The starting design was a 72-residue minibinder that laid two helices against its target, a putative N-acetyltransferase.

Target sequence: MFVVEEAKSSDIEHLIDLLTLLFSQEAEFTPHPELQRSGLRMILEDATIGTIFVLKEDGVILGMVSLLWTISTALGGKVAFLEDMIIAPKYRGKGCGTLLVEAAIEYAKKLTCKRITLLTDTHNHAAQHFYKRLGFDDSQMQPMRLILA

Starting design: SKKPTPKELAALERRLLLLSVAMGILARRIAAIASGEADAEDTDYRGLIENSIASIEVNAKDAAETIKEIQQ

The predicted pose of the binder on its target:
């Protein structure tokens, strides 16, 4: 049976393994466990930064998603970025991602979060359809980046 | 400590929040059966119900453990 829980600091090494899979699949990123450990610790040690959710089967972590909290002046309240969504390959196509993201969305609603934003690859139509089924729509905003490190 | 710290209270609030989320998801799945939008005899849908119950059980246990730690 699949369950959703908040991640714990003891989960860090398993979360790094999942992020390694995620980042090796994305064009903009290269896996770097020490950077991932540093970022995960910042979130796990301070809940005001974000919340990490894990999908488990029999105590084994099979997937993760993070919500990073911030404020929108336009909406006058809490909003979130959805990051680090990954399901272990063996469990893809089985509805596991729905369980995980559904719980994250409902958690955000109970915190009176007013918007969740994510970025996904423009040619990743499977991910786009997945998020649209969960209520996400395309945004008119174009992301822009300036690299400072 | 007999008085909970702000950090302990925040952790308990998060445990209870996620428990409430799990309960809400189960309630919606039961309502879908009652409205005819879902079939209680569908094996996949029963799996979703079982997953919802398991999530409630785990998060309730986590909350109970947090309460016991605070009461020390």
């Amino acid at each position: 049976m699949f369950v959703v829980e908040e991640a714990k600091s003891s989960d860090i090494e398993h979360l790094i393994d999942l992020l390694t899979l995620l980042f090796s699949q994305e064009a903009e990123f290269t896996p770097h466990p020490e950077l991932q450990r540093s970022g995960l610790r910042m979130i796990l040690e301070d809940a005001t930064i974000g919340t990490i959710f894990v999908l488990k089967e029999d105590g084994v972590i099979l997937g993760m998603v993070s919500l990073l909290w911030t404020i929108s002046t336009a909406l006058g309240g809490k909003v979130a970025f959805l990051e680090d969504m990954i399901i272990a390959p063996k469990y893809r196509g089985k509805g596991c991602g729905t369980l995980l993201v559904e719980a994250a969305i409902e958690y955000a609603k109970k915190l009176t979060c007013k918007r969740i934003t994510l970025l996904t690859d423009t040619h990743n139509h499977a991910a786009q359809h997945f998020y649209k089924r969960l209520g996400f729509d395309d945004s008119q905003m174009q992301p822009m980046r300036l690299i400072l490190a | 400590s007999k008085k909970p710290t702000p950090k302990e209270l925040a952790a308990l609030e998060r445990r209870l929040l996620l428990l409430s989320v799990a309960m809400g998801i189960l309630a919606r799945r039961i309502a879908a059966i009652a409205s005819g939008e879902a079939d209680a005899e569908d094996t996949d849908y029963r799996g979703l119900i079982e997953n919802s119950i398991a999530s409630i059980e785990v998060n309730a246990k986590d909350a109970a453990e947090t309460i016991k730690e605070i009461q020390q």

The binder's first helix set Leu17, Leu18, Val21 and Ile25 against a target patch that included Phe53, Ala103, Tyr107 and Leu111. Flanking arginines formed salt bridges: Arg14 and Arg15 with the target's Glu6, Arg28 with Glu102 and Glu106, and Arg29 with Glu102. The second helix followed the target's N-terminal segment, with binder Asn51, Ser55 and Asn59 hydrogen-bonding to its backbone. All structures, and all judgments of whether binding rose, fell or held, were computed rather than measured.

## Step 1: position 15

The arginine 15 to glutamate variant was predicted to be a weaker binder than the starting design. The arginine had paired with the target's Glu6, whereas the glutamate made no steady contact. Removing a salt bridge and adding negative charge near an acidic patch probably explained the loss.

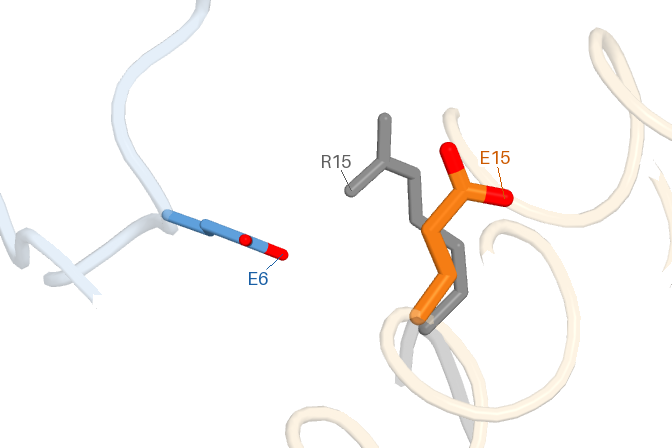
Arginine 15 to glutamate beside the target's Glu6, with the old side chain gray, the new one orange and target residues blue. Dashes in these pictures mark polar contacts in a single prediction; a bond that most other predictions lack is treated as absent in the text.

## Step 2: position 51

Against the target, the asparagine 51 to aspartate variant performed worse in the model than the starting design. Both residues touched the target's Phe2 and hydrogen-bonded to its backbone, so the contacts did not explain the drop. A charge may have been costly in this partly enclosed spot.

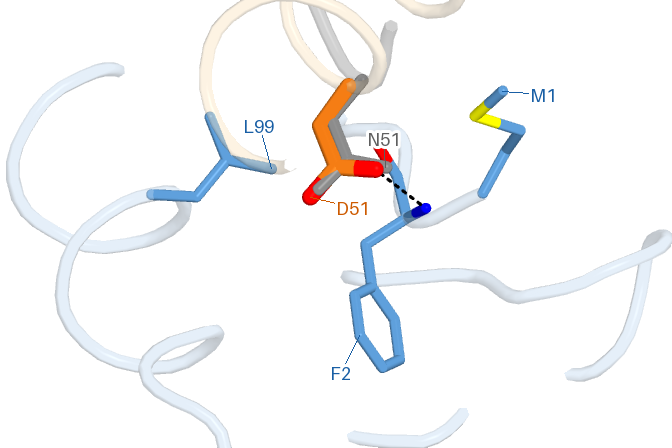
Asparagine 51 to aspartate near the target's Met1, Phe2 and Leu99.

## Step 3: positions 14 and 59

With arginine 14 to lysine and asparagine 59 to tyrosine, predicted affinity fell sharply, and the binder could not be placed reliably. Arg14 had paired with the target's Glu6 and rested on Ala47, while Asn59 had bonded to the backbone of its Val4. Lysine is shorter than arginine and tyrosine much bulkier than asparagine, so either could have been responsible.

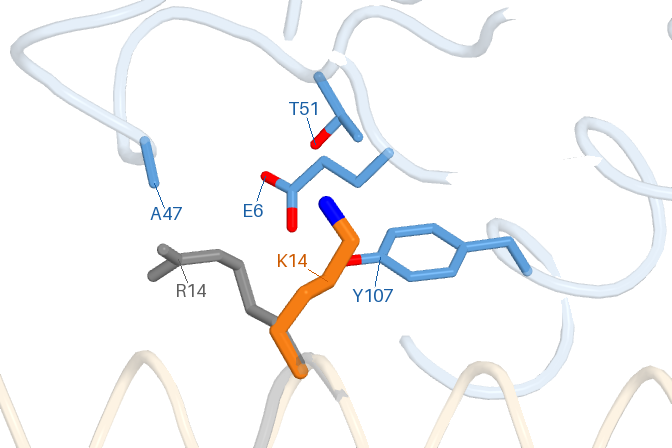
Arginine 14 to lysine, overlaid on the earlier pose, with the target's Glu6, Ala47, Thr51 and Tyr107.

## Step 4: position 18

The leucine 18 to glutamine variant behaved in the model as the starting design's equal and was not kept. Leucine had touched the target's Glu5, Glu6, Phe53 and Tyr107. Glutamine retained Glu6 and Tyr107 and added a hydrogen bond to Glu6, while binder Val21 lost contact with the target's Ala103. The new bond may have offset the lost packing.

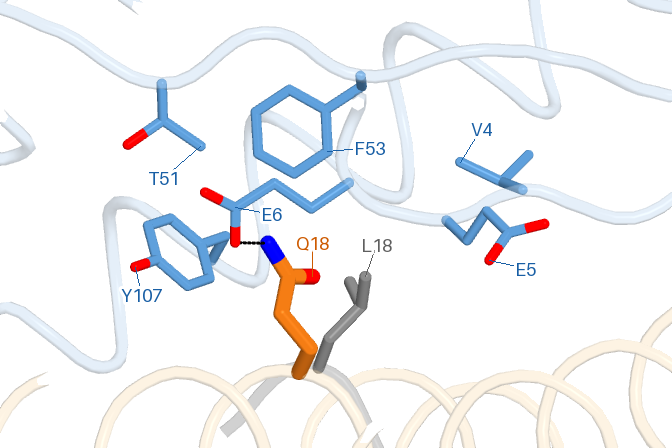
Leucine 18 to glutamine among target residues including Glu5, Glu6, Phe53 and Tyr107.

## Step 5: position 51

The asparagine 51 to serine variant was predicted to perform better than the starting design and became the current lead. Serine preserved both the packing on the target's Phe2 and the bond to its backbone, and binder Leu48 now reached the target's Leu99. The smaller side chain plausibly let the second helix settle closer.

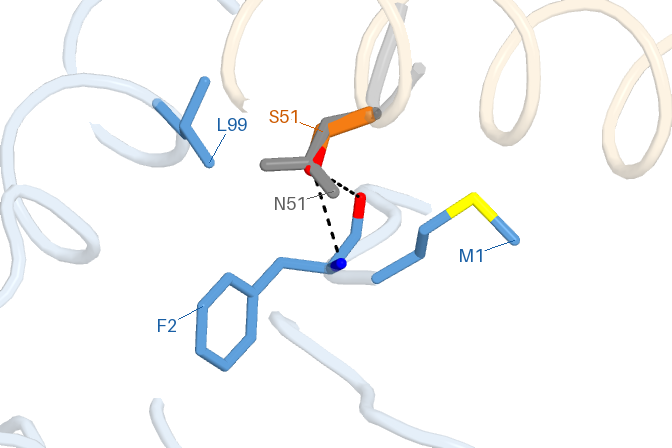
Asparagine 51 to serine near the target's Met1, Phe2 and Leu99.

## Step 6: positions 17 and 18

For leucine 17 to tryptophan with leucine 18 to asparagine, computed affinity was far below the current lead's, and no dependable pose emerged. Leu17 had nestled against the target's Tyr107, Lys110 and Leu111, with Leu18 beside it on Phe53 and Tyr107. Crowding from the large ring, lost hydrophobic contact at 18, or both could have disrupted this patch.

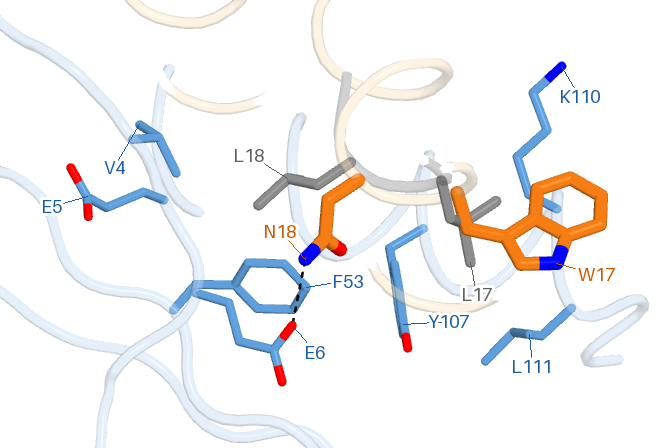
Leucine 17 to tryptophan and leucine 18 to asparagine, with target residues including Phe53, Tyr107, Lys110 and Leu111.

## Step 7: position 50

The glutamate 50 to arginine variant was modelled as equivalent to the current lead, which stayed in place. Either side chain lay against the target's Met1, suggesting that this contact relied on the side chain's carbon stem more than its charge.

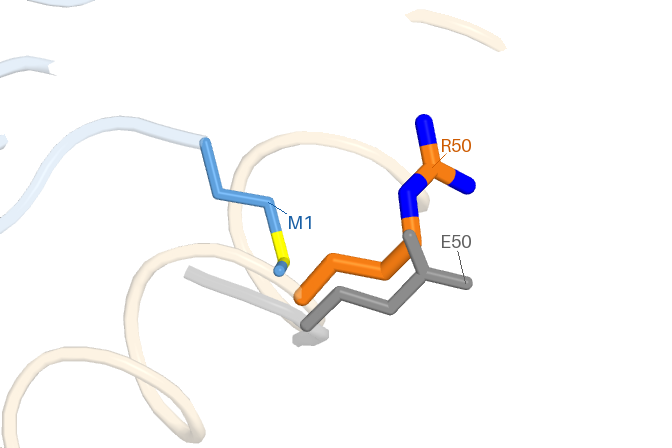
Glutamate 50 to arginine beside the target's Met1.

## Step 8: positions 17 and 25

Combining leucine 17 to tyrosine with isoleucine 25 to histidine gave a variant expected to perform far worse than the current lead. Its binding position was uncertain. Ile25 had packed against the target's Glu102, Ala103 and Glu106, on the same helix that Leu17 contacted. Both substitutions put polar rings in place of aliphatic side chains, and this step could not separate their effects.

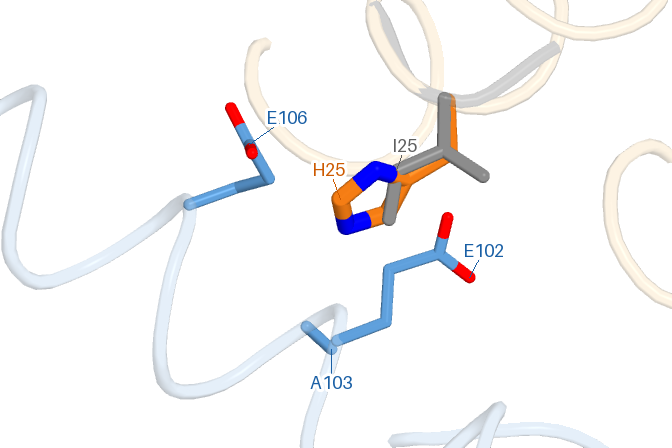
Isoleucine 25 to histidine, overlaid on the earlier pose, with the target's Glu102, Ala103 and Glu106.

## Step 9: positions 14 and 51

With arginine 14 to aspartate and serine 51 to proline, predicted affinity diminished greatly, leaving no credible arrangement of the complex. Aspartate would face the target's Glu6 with a like charge where there had been a salt bridge. Proline lacks the hydroxyl that serine offered the target's Phe2 backbone and tends to distort helices. Either could have sufficed.

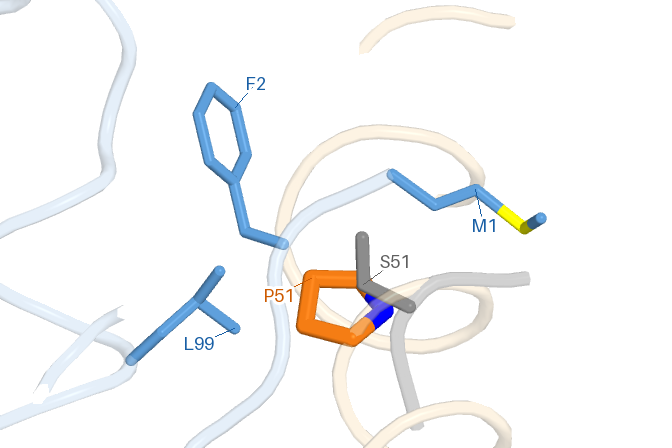
Serine 51 to proline, overlaid on the earlier pose, with the target's Met1, Phe2 and Leu99.

## Step 10: position 17

The leucine 17 to tyrosine variant behaved in the calculation as a severely compromised binder, with no trustworthy pose. This substitution alone was therefore enough to produce a loss like that of step 8, leaving the effect of His25 unknown. Together with the tryptophan variant, it suggested that the space among the target's Tyr107, Lys110 and Leu111 suited leucine but not a large ring.

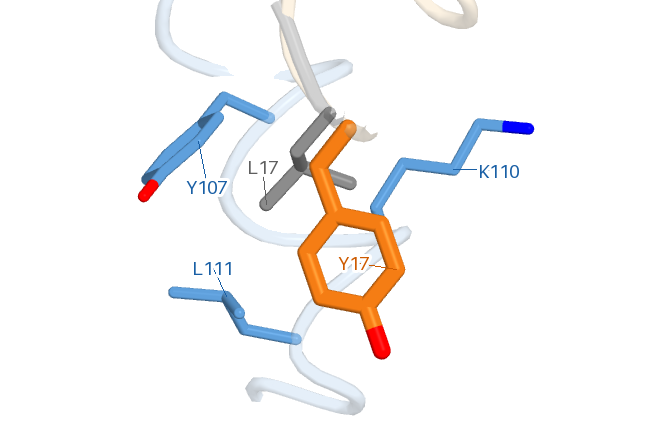
Leucine 17 to tyrosine against the target's Tyr107, Lys110 and Leu111.

## Step 11: positions 15 and 50

The variant carrying arginine 15 to phenylalanine and glutamate 50 to valine was predicted to perform far worse than the current lead. Phenylalanine gave up the salt bridge to the target's Glu6 and found no lasting contact, while valine still touched its Met1. Binder Ser51 gained contact with the target's Leu99, and binder Arg28 stopped packing on Glu106. The missing salt bridge echoed step 1, but valine, which favors helices poorly, may also have contributed.

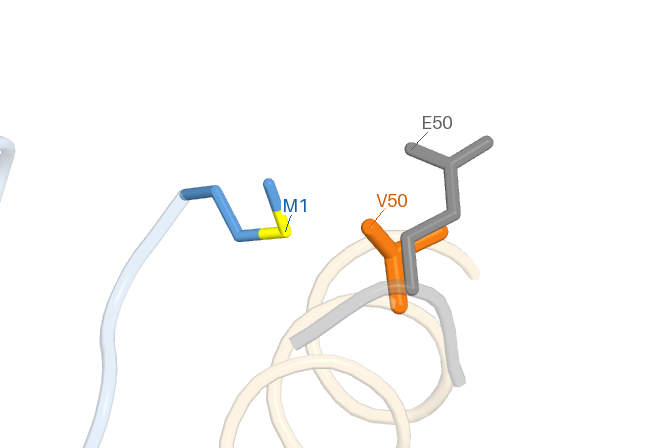
Glutamate 50 to valine beside the target's Met1.

## Step 12: positions 22 and 52

Predicted affinity improved with alanine 22 to glutamine and serine 52 to threonine, and the pair entered the current lead. Neither original residue had made steady contact. Gln22 now grazed the target's Val4 and Ala103, and Thr52 brushed its Leu99.

Elsewhere, binder Arg14, Ser51 and Ser55 gained packing on the target's Glu6, Leu99 and Val3, respectively. Binder Arg15 lost its bridge to Glu6, and Ser20 and Val21 eased away from the target's Lys110. The benefit may have come from this small reseating, and neither substitution could be credited alone.

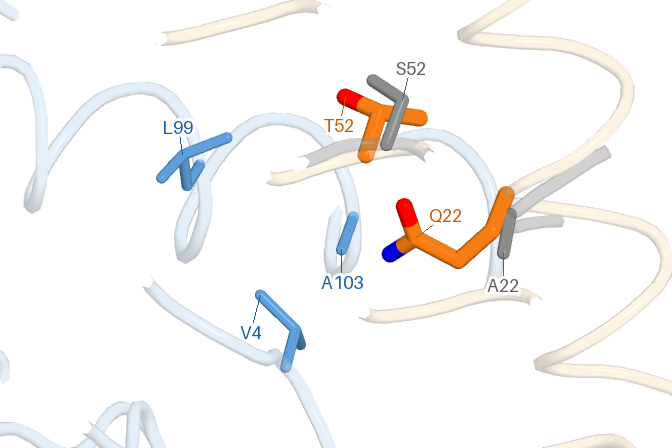
Alanine 22 to glutamine and serine 52 to threonine, with the target's Val4, Leu99 and Ala103.

## Step 13: position 20

The serine 20 to glutamate variant was computed to match the current lead and was not carried forward. Serine had only skimmed the target's Lys110, whereas glutamate packed against it and formed a salt bridge. Such a pair at an interface edge may gain little over interacting with water.

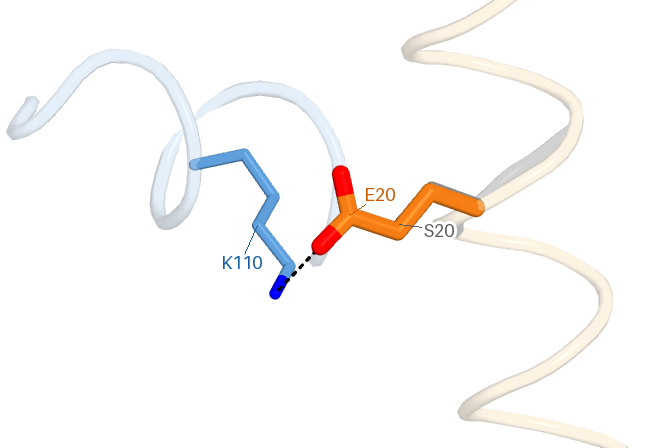
Serine 20 to glutamate beside the target's Lys110.

## Step 14: position 51

Reverting serine 51 to asparagine gave a variant that performed worse in the model than the current lead. Both residues bonded to the target's Phe2 backbone and touched Phe2 and Leu99. The contacts did not distinguish them, but the result agreed with step 5 in suggesting that the smaller residue fitted better.

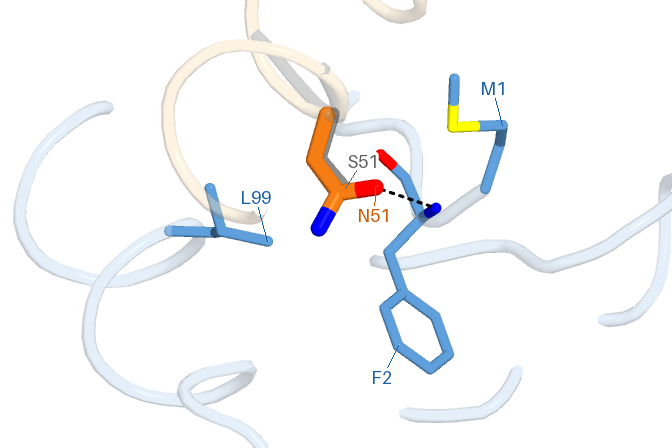
Serine 51 to asparagine near the target's Met1, Phe2 and Leu99.

## Step 15: position 55

For serine 55 to valine, predicted affinity dropped steeply, and the model could not settle on a pose. Serine had packed on the target's Val3 and hydrogen-bonded to the backbone of Val4. Valine has no hydroxyl to make that bond, and its branched side chain probably crowded the strand.

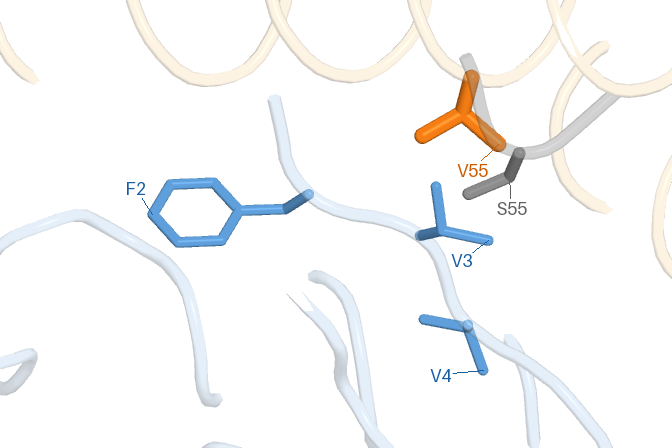
Serine 55 to valine against the target's Phe2, Val3 and Val4.

## Step 16: position 71

The glutamine 71 to leucine variant was predicted to be an improved binder and became the current lead. Neither residue, near the end of the second helix, made steady contact with the target, although binder Arg15 gained a salt bridge to the target's Glu5. Any effect was presumably indirect, and the contacts did not reveal its route.

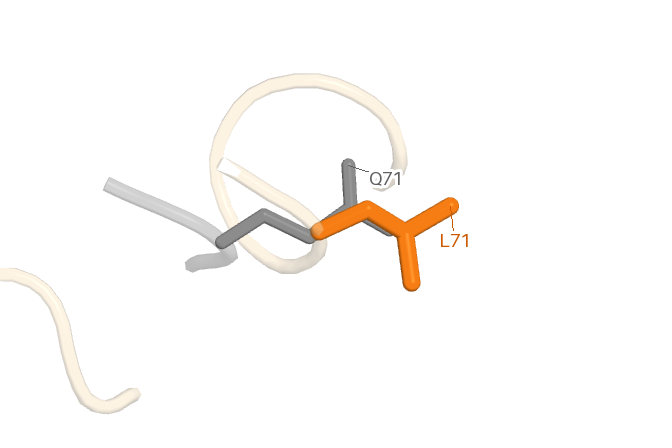
Glutamine 71 to leucine, with no target residue close enough to draw.

## The resulting design

The best design carried four substitutions: alanine 22 to glutamine, asparagine 51 to serine, serine 52 to threonine and glutamine 71 to leucine. It was predicted to bind far better than the starting design, with a confidently modelled interface.

Final design: SKKPTPKELAALERRLLLLSVQMGILARRIAAIASGEADAEDTDYRGLIESTIASIEVNAKDAAETIKEILQ

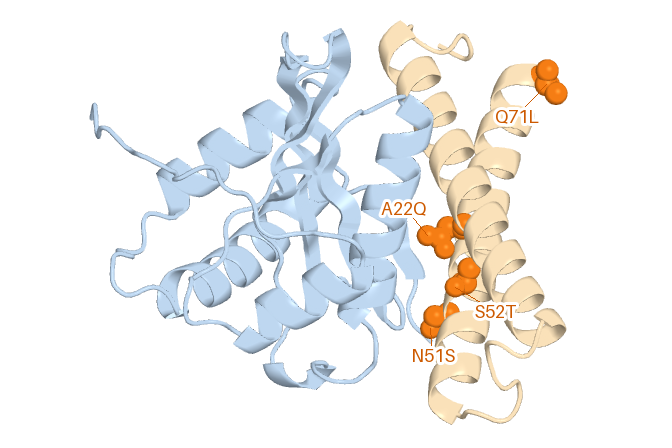
The final complex, with the target pale blue, the binder pale orange and side chains that differ from the start as orange spheres.

## What the predictions favor

On the binder's first helix, the predictions favored aliphatic side chains at 17, 18, 21 and 25 against the target patch around Tyr107. Leu17 was sensitive to replacement by tyrosine, while position 18 tolerated glutamine. Val21 was never varied and Ile25 never alone. The best design kept arginines at 14 and 15 facing the target's Glu6 and Glu5, and at 28 and 29, both untested, facing the Glu102 and Glu106 region.

On the second helix, the predictions favored small hydroxyl side chains at 51 and 55, bonding to the backbone of the target's Phe2 and Val4, with Asn59 retained alongside. Gln22 and Thr52 helped as a pair, and Leu71 helped without a clear structural reason. Charge changes at binder positions 20 and 50 made little difference.

The computed results argued against a large ring at 17, an acidic residue at 15, aspartate or asparagine at 51, and valine at 55.